The target is a bacterial PIN domain nuclease, a member of a family whose proteins typically cut RNA. The binder is an antibody Fv made of two chains, VH and VL, each numbered straight through from its first residue.

Target sequence: MRILLDTHTFLWFIGGNPKLGNYARQVIENTENERLLSVVSLWEMSIKASIGKLRLNLTFPEILSKHIEGNAMKLLHIKPVHLDIVRSLPFHHKDPFDRLIIVQGQSENVLILSRDKVFDTYDKVQRIWEL

Starting design, VH then VL: VH: EVQLVESGGGLIQPGGSLRLSCAASGLDFDFDLMSWVRQAPGKGLEWVSVIEWDEDTSYADSVKGRFTISRDNSKNTLYLQMNSLRAEDTAVYYCARLAHDDDSWGQGTLVTVSS VL: DIQMTQSPSSLSASVGDRVTITCQASQDISEYLNWYQQKPGKAPKLLIYDANRLATGVPSRFSGSGSGTDFTFTISSLQPEDIATYYCQQVYDDPFTFGQGTRLEIK

In silico complex, binder last:
């Protein structure tokens, strides 16, 4: 499967947070799955750090090396087509980071691994979390 | 190897304040879920508070509004500010890193609230 | 808050016995359940996570089962070093509440 993690899912995985749950963790740990993290999630982390809502000792190159490459995840970049789609995306979310991740899921035909059930309100989005 | 060491416990009168500290070593503190768990003498475990990577916090109803959890990732230190202390807050307070498949706990620090 | 009800509150058994402790959640928590062992004067130690998976280094005589609201913890053959208090904890949603504990003693 091709799986796009949302920001919380990624952070819960690298932090060992029990909220991730067994099924979601197994999906991420299954090396036959292509595990994607959006660059939008890194940008969200950077913004939170700049406003004091995330305190990082690691630099972003260190986060990339240790937590993304170290877990054999692929970084999904923003394409111009994603930006065009987001212009007309319904506002079920107000968060611009989530909105771009949703559009990437739609455009790249990937499953989104997220606990957030609001993702289910969008057309052409397949969210997984539990069996 | 993860090590957690609590400090700041002691004897305090009702209505007083204490600040607990938990010094962490052997881990990357940035993303870990950190928590305080307490145990009154002869009683069971009670979850007190948790702080997420984004400093989102949660508290047990029994301490909400009186206790504040915080973290200083540059010092690998977790804090619990305890205000308006009551006799029922008397307990050993544990600092814990709770991971889904593993855990790390400190030795605990005793807080006694008594006249 | 999700309430966790443990049974029994205390238990006496002989070395070699099979020991069973139950935990009931006040709502469906899927498999988001941990079991801890606490020996006197020590911090708790994780034994079982995700309801049925052994933590690293935990002997295979310990096991867990269940999902939803009803969970079971089992020691297949009790050893003298298993004297402790055992706790379940839900990790489905904040606050991560504990059961009240089960004190296990050797006859």
């Amino acid at each position: 499967m091709r799986i796009l993690l949302d920001t919380h899912t990624f952070l819960w995985f690298i932090g060992g947070n029990p909220k991730l749950g067994n099924y979601a963790r197994q999906v991420i740990e299954n090396t036959e799955n292509e595990r994607l993290l959006s660059v939008v999630s890194l940008w969200e982390m950077s913004i939170k750090a700049s406003i004091g809502k995330l305190r990082l000792n690691l630099t972003f190159p260190e986060i990339l090396s240790k937590h993304i490459e170290g877990n054999a995840m692929k970084l999904l970049h923003i394409k111009p087509v994603h930006l065009d789609i987001v212009r007309s995306l319904p506002f079920h979310h107000k968060d611009p980071f989530d909105r771009l991740i949703i559009v990437q899921g739609q455009s790249e035909n990937v499953l989104i691994l997220s606990r957030d059930k609001v993702f289910d309100t969008y057309d052409k989005v397949q969210r997984i979390w539990e069996l | 190897e993860v090590q957690l060491v609590e400090s700041g416990g002691g004897l305090i009168q009702p209505g007083g304040s204490l600040r607990l500290s938990c010094a962490a070593s052997g881990l990357d503190f940035d993303f870990d879920l950190m928590s305080w768990v307490r145990q009154a003498p002869g009683k069971g475990l009670e979850w007190v508070s948790v702080i997420e990577w984004d400093e989102d916090t949660s508290y047990a109803d029994s301490v909400k509004g009186r206790f504040t959890i915080s973290r200083d990732n540059s010092k690998n230190t977790l804090y619990l500010q305890m205000n308006s202390l009551r006799a029922e807050d008397t307990a050993v307070y544990y600092c814990a890193r709770l991971a889904h498949d593993d855990d790390s706990w400190g030795q605990g620090t005793l807080v006694t609230v008594s006249s | 808050d999700i309430q966790m009800t443990q049974s029994p509150s205390s238990l006496s058994a002989s070395v070699g016995d099979r020991v069973t402790i139950t935990c009931q959640a006040s709502q469906d928590i899927s498999e988001y359940l941990n079991w801890y062992q606490q020996k006197p004067g020590k911090a708790p130690k994780l034994l079982i996570y995700d309801a049925n998976r052994l933590a690293t280094g935990v002997p295979s005589r310990f096991s867990g089962s269940g999902s939803g609201t009803d969970f079971t913890f089992t020691i297949s053959s009790l050893q003298p070093e298993d004297i402790a208090t055992y706790y379940c904890q839900q990790v489905y949603d904040d606050p991560f509440t504990f059961g009240q504990g089960t004190r296990l003693e050797i006859k």

The starting design sat across a patch of target helices and loops that mixes greasy residues with many positive charges. From VH, F31 filled a hydrophobic pocket formed by the target's L11, I14, M45, L56 and I63, and W53 lay on L11, K48 and L54. Acidic VH residues faced basic target ones: D28 met K66, E52 met K19, and E55 met R55. VL covered the neighbouring edge, where Y32 rested on K19 and G21, V91 on P18, and D94 paired with K19.

Every structure and every outcome here was computed, with a model's interface score standing in for binding; nothing was measured in a laboratory. Each design below applied its swaps to the incumbent, the best design up to that point.

## Design 1: VH L98F and VL V91I

VH L98, in CDR-H3, only grazed the target's G16 and P18. VL V91, in CDR-L3, packed against P18. Both swaps enlarged a hydrophobic side chain.

The modelled interaction got weaker, so the incumbent stayed. F98 still only grazed G16 and P18, and I91 still packed on P18. Elsewhere, VH L33 gained contact with N17 while VL Y32 came away from K19. That lost contact may have contributed, but the changes are too small to explain the result firmly.

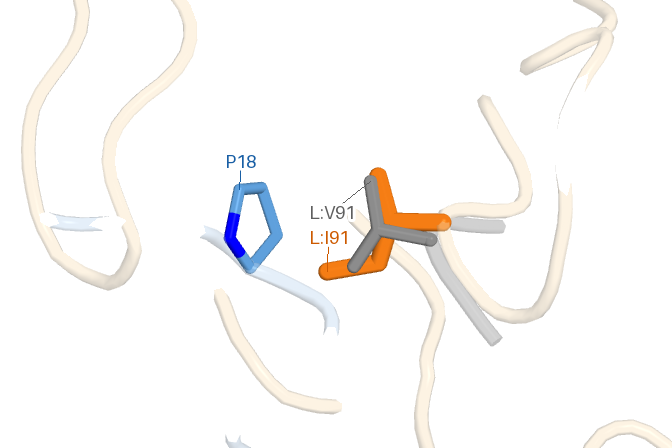
VL V91I beside the target's P18, with the old side chain in gray, the new one in orange and target residues in blue. These views use one predicted model apiece and draw its polar contacts as dashes; a bond that most other predictions lack is treated as absent in the text.

## Design 2: VH F31I and E52M

F31 was the aromatic plug in the pocket of L11, I14, M45, L56 and I63. E52, in CDR-H2, hydrogen-bonded to N17 and formed a salt bridge with K19.

Predicted affinity fell sharply, and the incumbent was kept. The model did not settle on a placement for this design, so there are no new contacts to read. A likely factor is that methionine carries no charge to answer K19, though the two swaps cannot be separated.

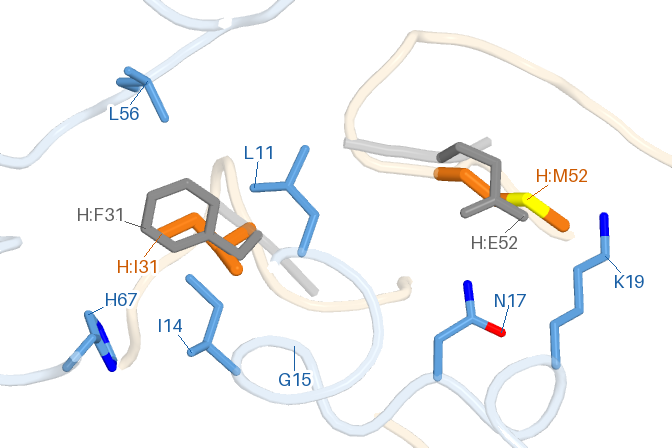
VH F31I and E52M, with target residues L11, I14, G15, N17, K19, L56 and H67.

## Design 3: VH L33T and A99G, VL S30A and D50I

VH L33 packed on P18, and VH A99 just brushed G16. On VL, S30 had slight contact with E130, while D50 packed on N22.

The modelled interaction became much weaker, leaving the incumbent in place. Again no reliable pose emerged. Greasy isoleucine is probably a poorer neighbour than aspartate for the polar N22, but with four swaps made together, that is only one candidate.

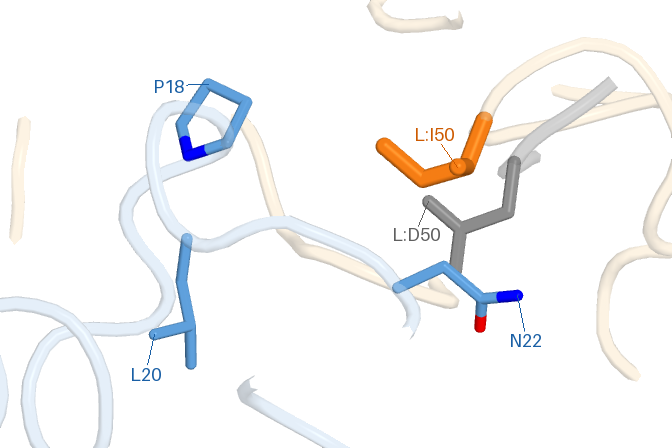
VL D50I, with target residues P18, L20 and N22.

## Design 4: VH W53Y and L98F

W53 packed on L11, K48 and L54. L98 was still the residue grazing G16 and P18, and here it again became phenylalanine.

Predicted affinity rose, and this design became the new incumbent, carrying Y53 and F98 forward. Y53 packed on L11 and W12 and hydrogen-bonded to H8, while F98 touched no more than L98 had. VH L33 lost its packing on P18. Tyrosine probably helped by keeping an aromatic ring on the greasy surface while adding a polar hydroxyl, although the gain belongs to the pair.

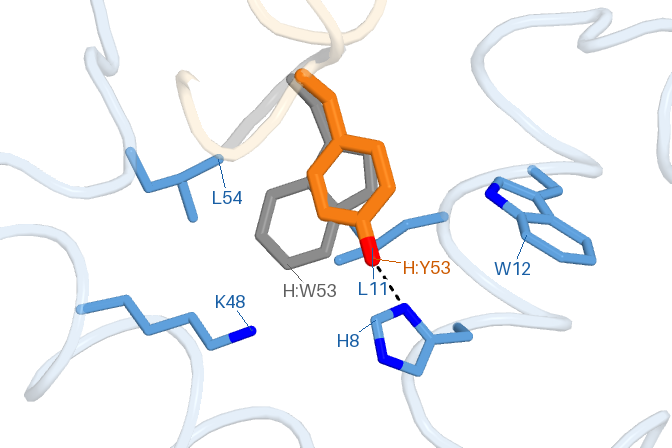
VH W53Y, with target residues H8, L11, W12, K48 and L54.

## Design 5: VH E52D, Y53L and F98Y, VL Y32M

E52 bonded with N17 and K19, Y53 with H8, L11 and W12, and F98 lightly touched G16 and P18. VL Y32 packed on K19 and G21 and also hydrogen-bonded to W129 and to the backbone of K19 and G21.

All four together brought a steep drop in predicted affinity, and the incumbent held. No dependable pose was available. Leucine and methionine have neither an aromatic ring nor a hydroxyl, so losing both tyrosines plausibly hurt.

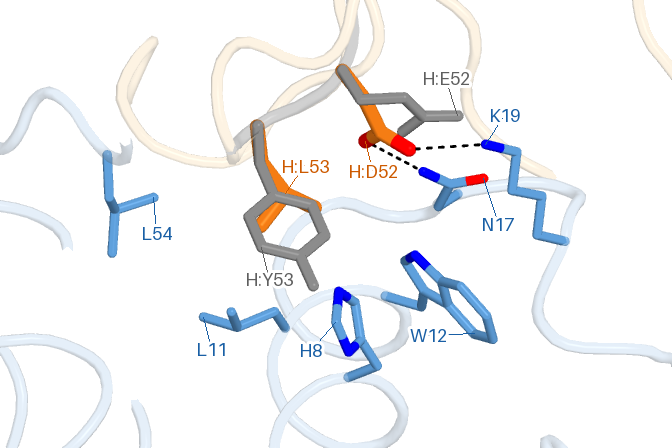
VH Y53L and E52D, with target residues H8, L11, W12, N17, K19 and L54.

## Design 6: VH F31I, VL S30E, Y32F and D93Y

F31 still occupied its five-residue pocket. On VL, S30 grazed E130, Y32 kept its bonds to K19, G21 and W129, and D93 had slight contact with K19.

The modelled interaction weakened greatly, and nothing was carried forward. The pose was too uncertain to interpret. Isoleucine is smaller than phenylalanine and has no ring, so it probably fills the pocket less well, but three VL swaps share the blame.

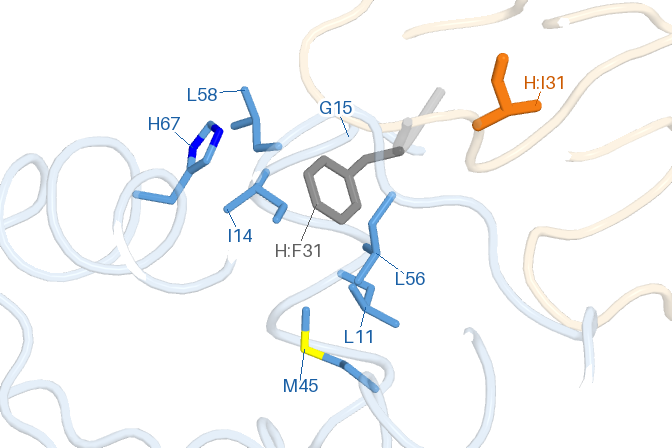
VH F31I, with target residues I14, L11, G15, M45, L56, L58 and H67.

## Design 7: VH D28W and L33T

D28, in CDR-H1, formed a salt bridge with K66. L33 now only skimmed N17.

Predicted affinity fell, and the incumbent remained. W28 packed on N57 instead, and T33 gained a hydrogen bond to N17, while E52 lost its own bond to that residue. The likeliest cost is the charge pair with K66, which neutral tryptophan cannot form.

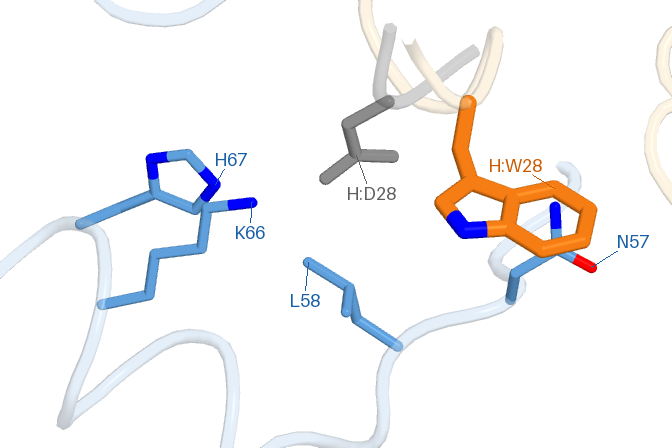
VH D28W, with target residues N57, L58, K66 and H67.

## Design 8: VH L33E and VL E31D

L33 made only marginal contact with N17, and VL E31 was similarly slight against N22.

The modelled interaction got stronger, making this the new incumbent, with E33 and D31 retained. E33 hydrogen-bonded to N17 and formed a salt bridge with K19, while D31 touched N22 as lightly as before. VH D54 and D56 also gained salt bridges, with K48 and K53, and E52 lost its bond to N17. The added negative charge opposite K19 is a sensible explanation, though E31D came along with it.

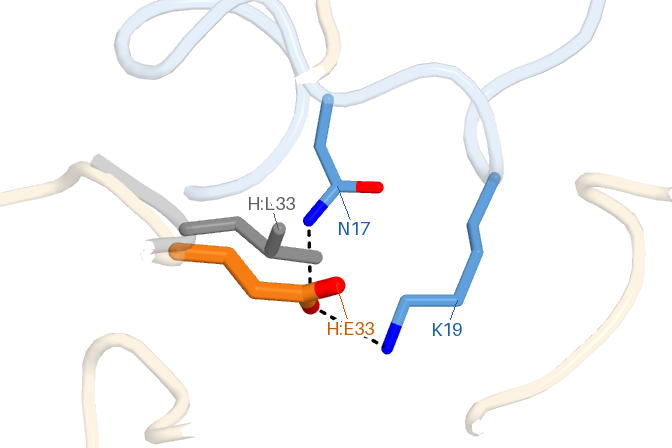
VH L33E, with target residues N17 and K19.

## Design 9: VH D28G and D30E, VL Y32W and Y92R

D28 now only grazed N57 and L58. D30 packed on L56 and N57 and hydrogen-bonded to N57 and L58. VL Y32 packed on K19 and G21 and bonded to W129, while Y92 packed on R115 and hydrogen-bonded to it through its own backbone.

Predicted affinity dropped a long way, so the incumbent stood. G28 had no lasting contact, E30 reproduced D30's contacts, W32 kept only G21, and R92 formed a salt bridge with E130. VH E55 gained a salt bridge with R55, but F31 left M45, D56 lost K53, and VL S30 lost E130. The contacts given up on both chains probably outweighed the new charge pairs.

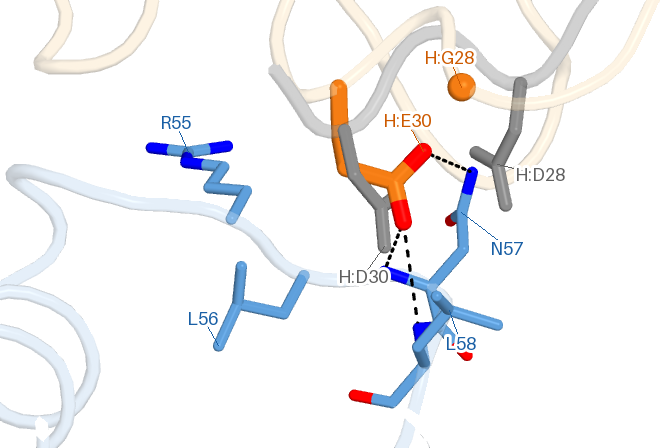
VH D30E and D28G, with target residues R55, L56, N57 and L58.

## Design 10: VH F31Y, F98H and A99T, VL D94Y

F31 packed in its greasy pocket, while F98 and A99 each grazed G16 and P18. VL D94 held a salt bridge with K19.

The modelled interaction weakened severely, and the incumbent was unchanged. With no trustworthy pose, the cause stays open; one plausible contributor is that tyrosine at position 94 has no negative charge for K19.

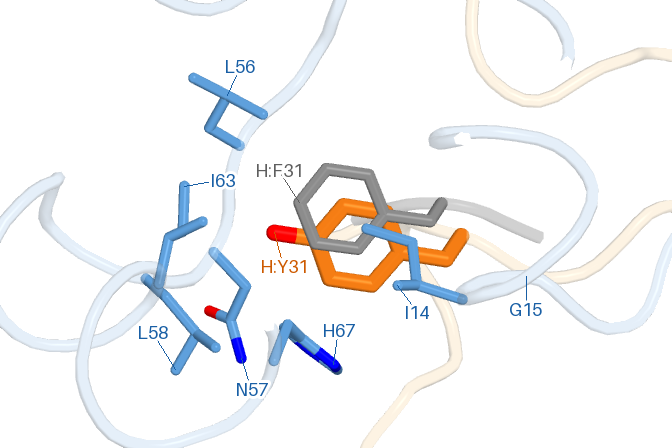
VH F31Y, with target residues I14, G15, L56, N57, L58, I63 and H67.

## Design 11: VH D32Q, E52D and E55M, VL R53S

D32 barely met G15, E52 paired with K19, and E55 packed on K53 and R55. VL R53 had faint contact with N22 and Q26.

Predicted affinity rose, and all four swaps passed into the new incumbent. Q32 packed on G15, D52 kept the K19 salt bridge, and M55 still lay on K53 and R55, while S53 had no steady contact. D30 lost its bond to L58, F31 its contact with M45, and E33 its bond to N17. These contacts do not readily account for the gain, nor show which swap brought it.

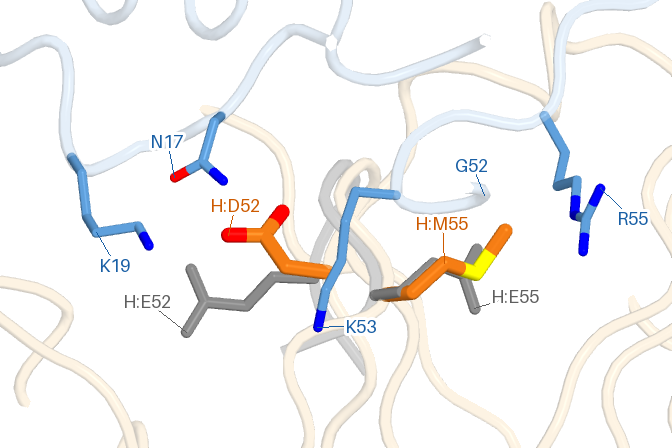
VH E55M and E52D, with target residues N17, K19, G52, K53 and R55.

## Design 12: VH D101W and VL Y32W

D101, in CDR-H3, had no steady contact with the target. VL Y32 packed on K19 and G21 and hydrogen-bonded to W129.

A large fall in predicted affinity followed, and the incumbent stayed. W101 packed on R25 and H100 on P18, while W32 kept K19 and G21 but not the bond to W129. VL Y92 and D93 also lost contacts with R115. Those polar and charged losses on VL probably cost more than the new packing returned.

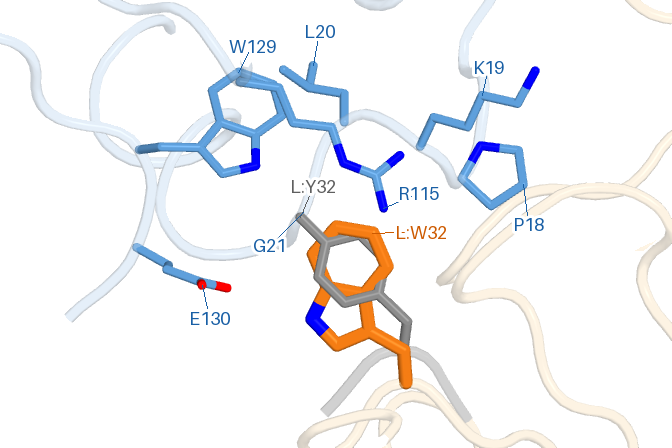
VL Y32W, with target residues P18, K19, L20, G21, R115, W129 and E130.

## Design 13: VH F31R, Y53H and H100F, VL Y32T

F31 packed on L11, I14, L56 and I63. Y53 bonded to H8 and lay on L11 and L54, and H100 bonded to G16 and R25. VL Y32 held K19, G21 and W129.

The modelled interaction became far weaker, so none of these swaps was kept. No firm pose was found. A charged arginine is a likely misfit in the greasy pocket, though the other three swaps also removed established partners.

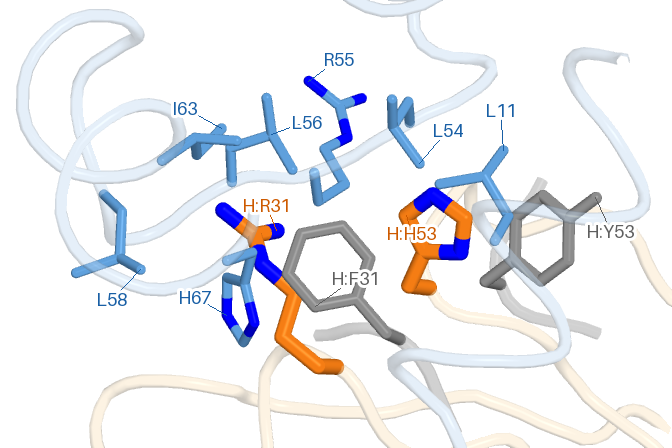
VH F31R and Y53H laid onto the earlier design's pose, with target residues L11, L54, R55, L56, L58, I63 and H67.

## Design 14: VH F98N and VL Y32F

F98 grazed G16 and P18. VL Y32 had the same three partners, K19, G21 and W129.

Predicted affinity fell heavily, and the incumbent survived. N98 packed on P18, and F32 still covered K19 and G21 but lost the bond to W129, as expected without tyrosine's hydroxyl. VH Y53 gained W12, but Q32 and R97 lost their contacts with G15, and VL Y92 its packing on R115. That missing hydroxyl may be part of the cause.

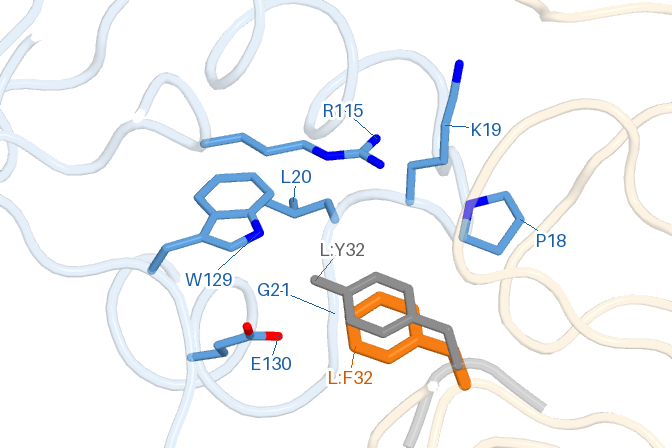
VL Y32F, with target residues P18, K19, L20, G21, R115, W129 and E130.

## Design 15: VH E33Q and VL D50Q

E33 formed a salt bridge with K19, and VL D50 packed on N22.

Predicted affinity was essentially unchanged, and the incumbent was retained. Q33 only skimmed N17 and K19, while Q50 packed on G21 and N22 and hydrogen-bonded to N22's backbone. VH H100 and VL S53 gained bonds to N22, but D52 lost K19 and Y53 lost H8. New polar contacts near N22 plausibly offset the lost charge pairing.

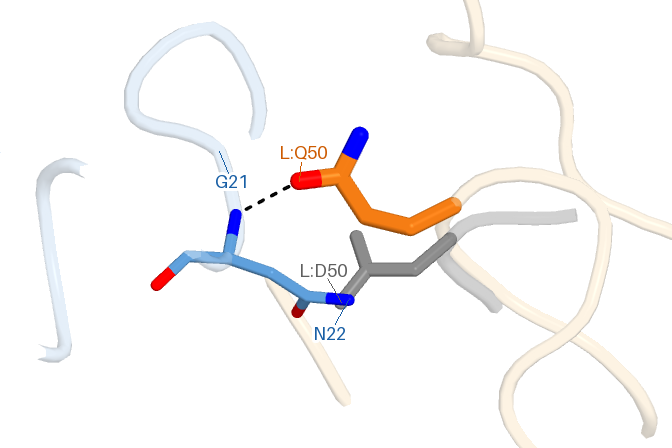
VL D50Q, with target residues G21 and N22.

## The best design and what this target wants

The best design overall was Design 11, whose modelled interaction was far stronger than that of the starting design.

Final design, VH then VL: VH: EVQLVESGGGLIQPGGSLRLSCAASGLDFDFQEMSWVRQAPGKGLEWVSVIDYDMDTSYADSVKGRFTISRDNSKNTLYLQMNSLRAEDTAVYYCARFAHDDDSWGQGTLVTVSS VL: DIQMTQSPSSLSASVGDRVTITCQASQDISDYLNWYQQKPGKAPKLLIYDANSLATGVPSRFSGSGSGTDFTFTISSLQPEDIATYYCQQVYDDPFTFGQGTRLEIK

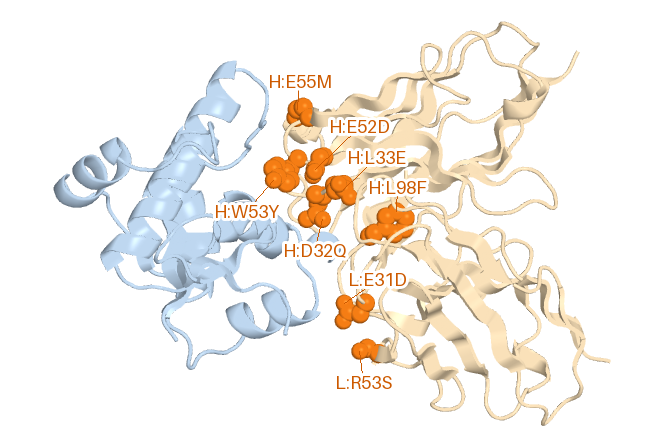
The whole final complex, with the target in pale blue, the binder in pale orange and the side chains that differ from the start as orange spheres.

The predictions favor phenylalanine at VH 31, in the pocket of L11, I14, L56 and I63. Isoleucine, tyrosine and arginine all appeared there only in weaker designs, always with other swaps.

They also favor negative charge facing the target's basic residues: VH D28 toward K66, and VH E33, VH D52 and VL D94 toward K19. The evidence varies. Glutamine at VH 33 cost nothing overall when paired with VL D50Q, and VH E52D appeared in both a weaker and a stronger design.

Tyrosine looks best at VH 53, where it meets H8 and L11, and at VL 32, where it covers K19 and G21 and reaches W129. Methionine, phenylalanine, tryptophan and threonine at VL 32 all came in weaker designs, though never alone.

Some positions are less clear. Phenylalanine at VH 98 appeared in one weaker and one stronger design, and methionine at VH 55 is tolerated without proof that it helps. The swaps to avoid first, on these predictions, are those that shrink or charge the VH 31 plug, strip acids facing K19 or K66, or remove the VL 32 tyrosine.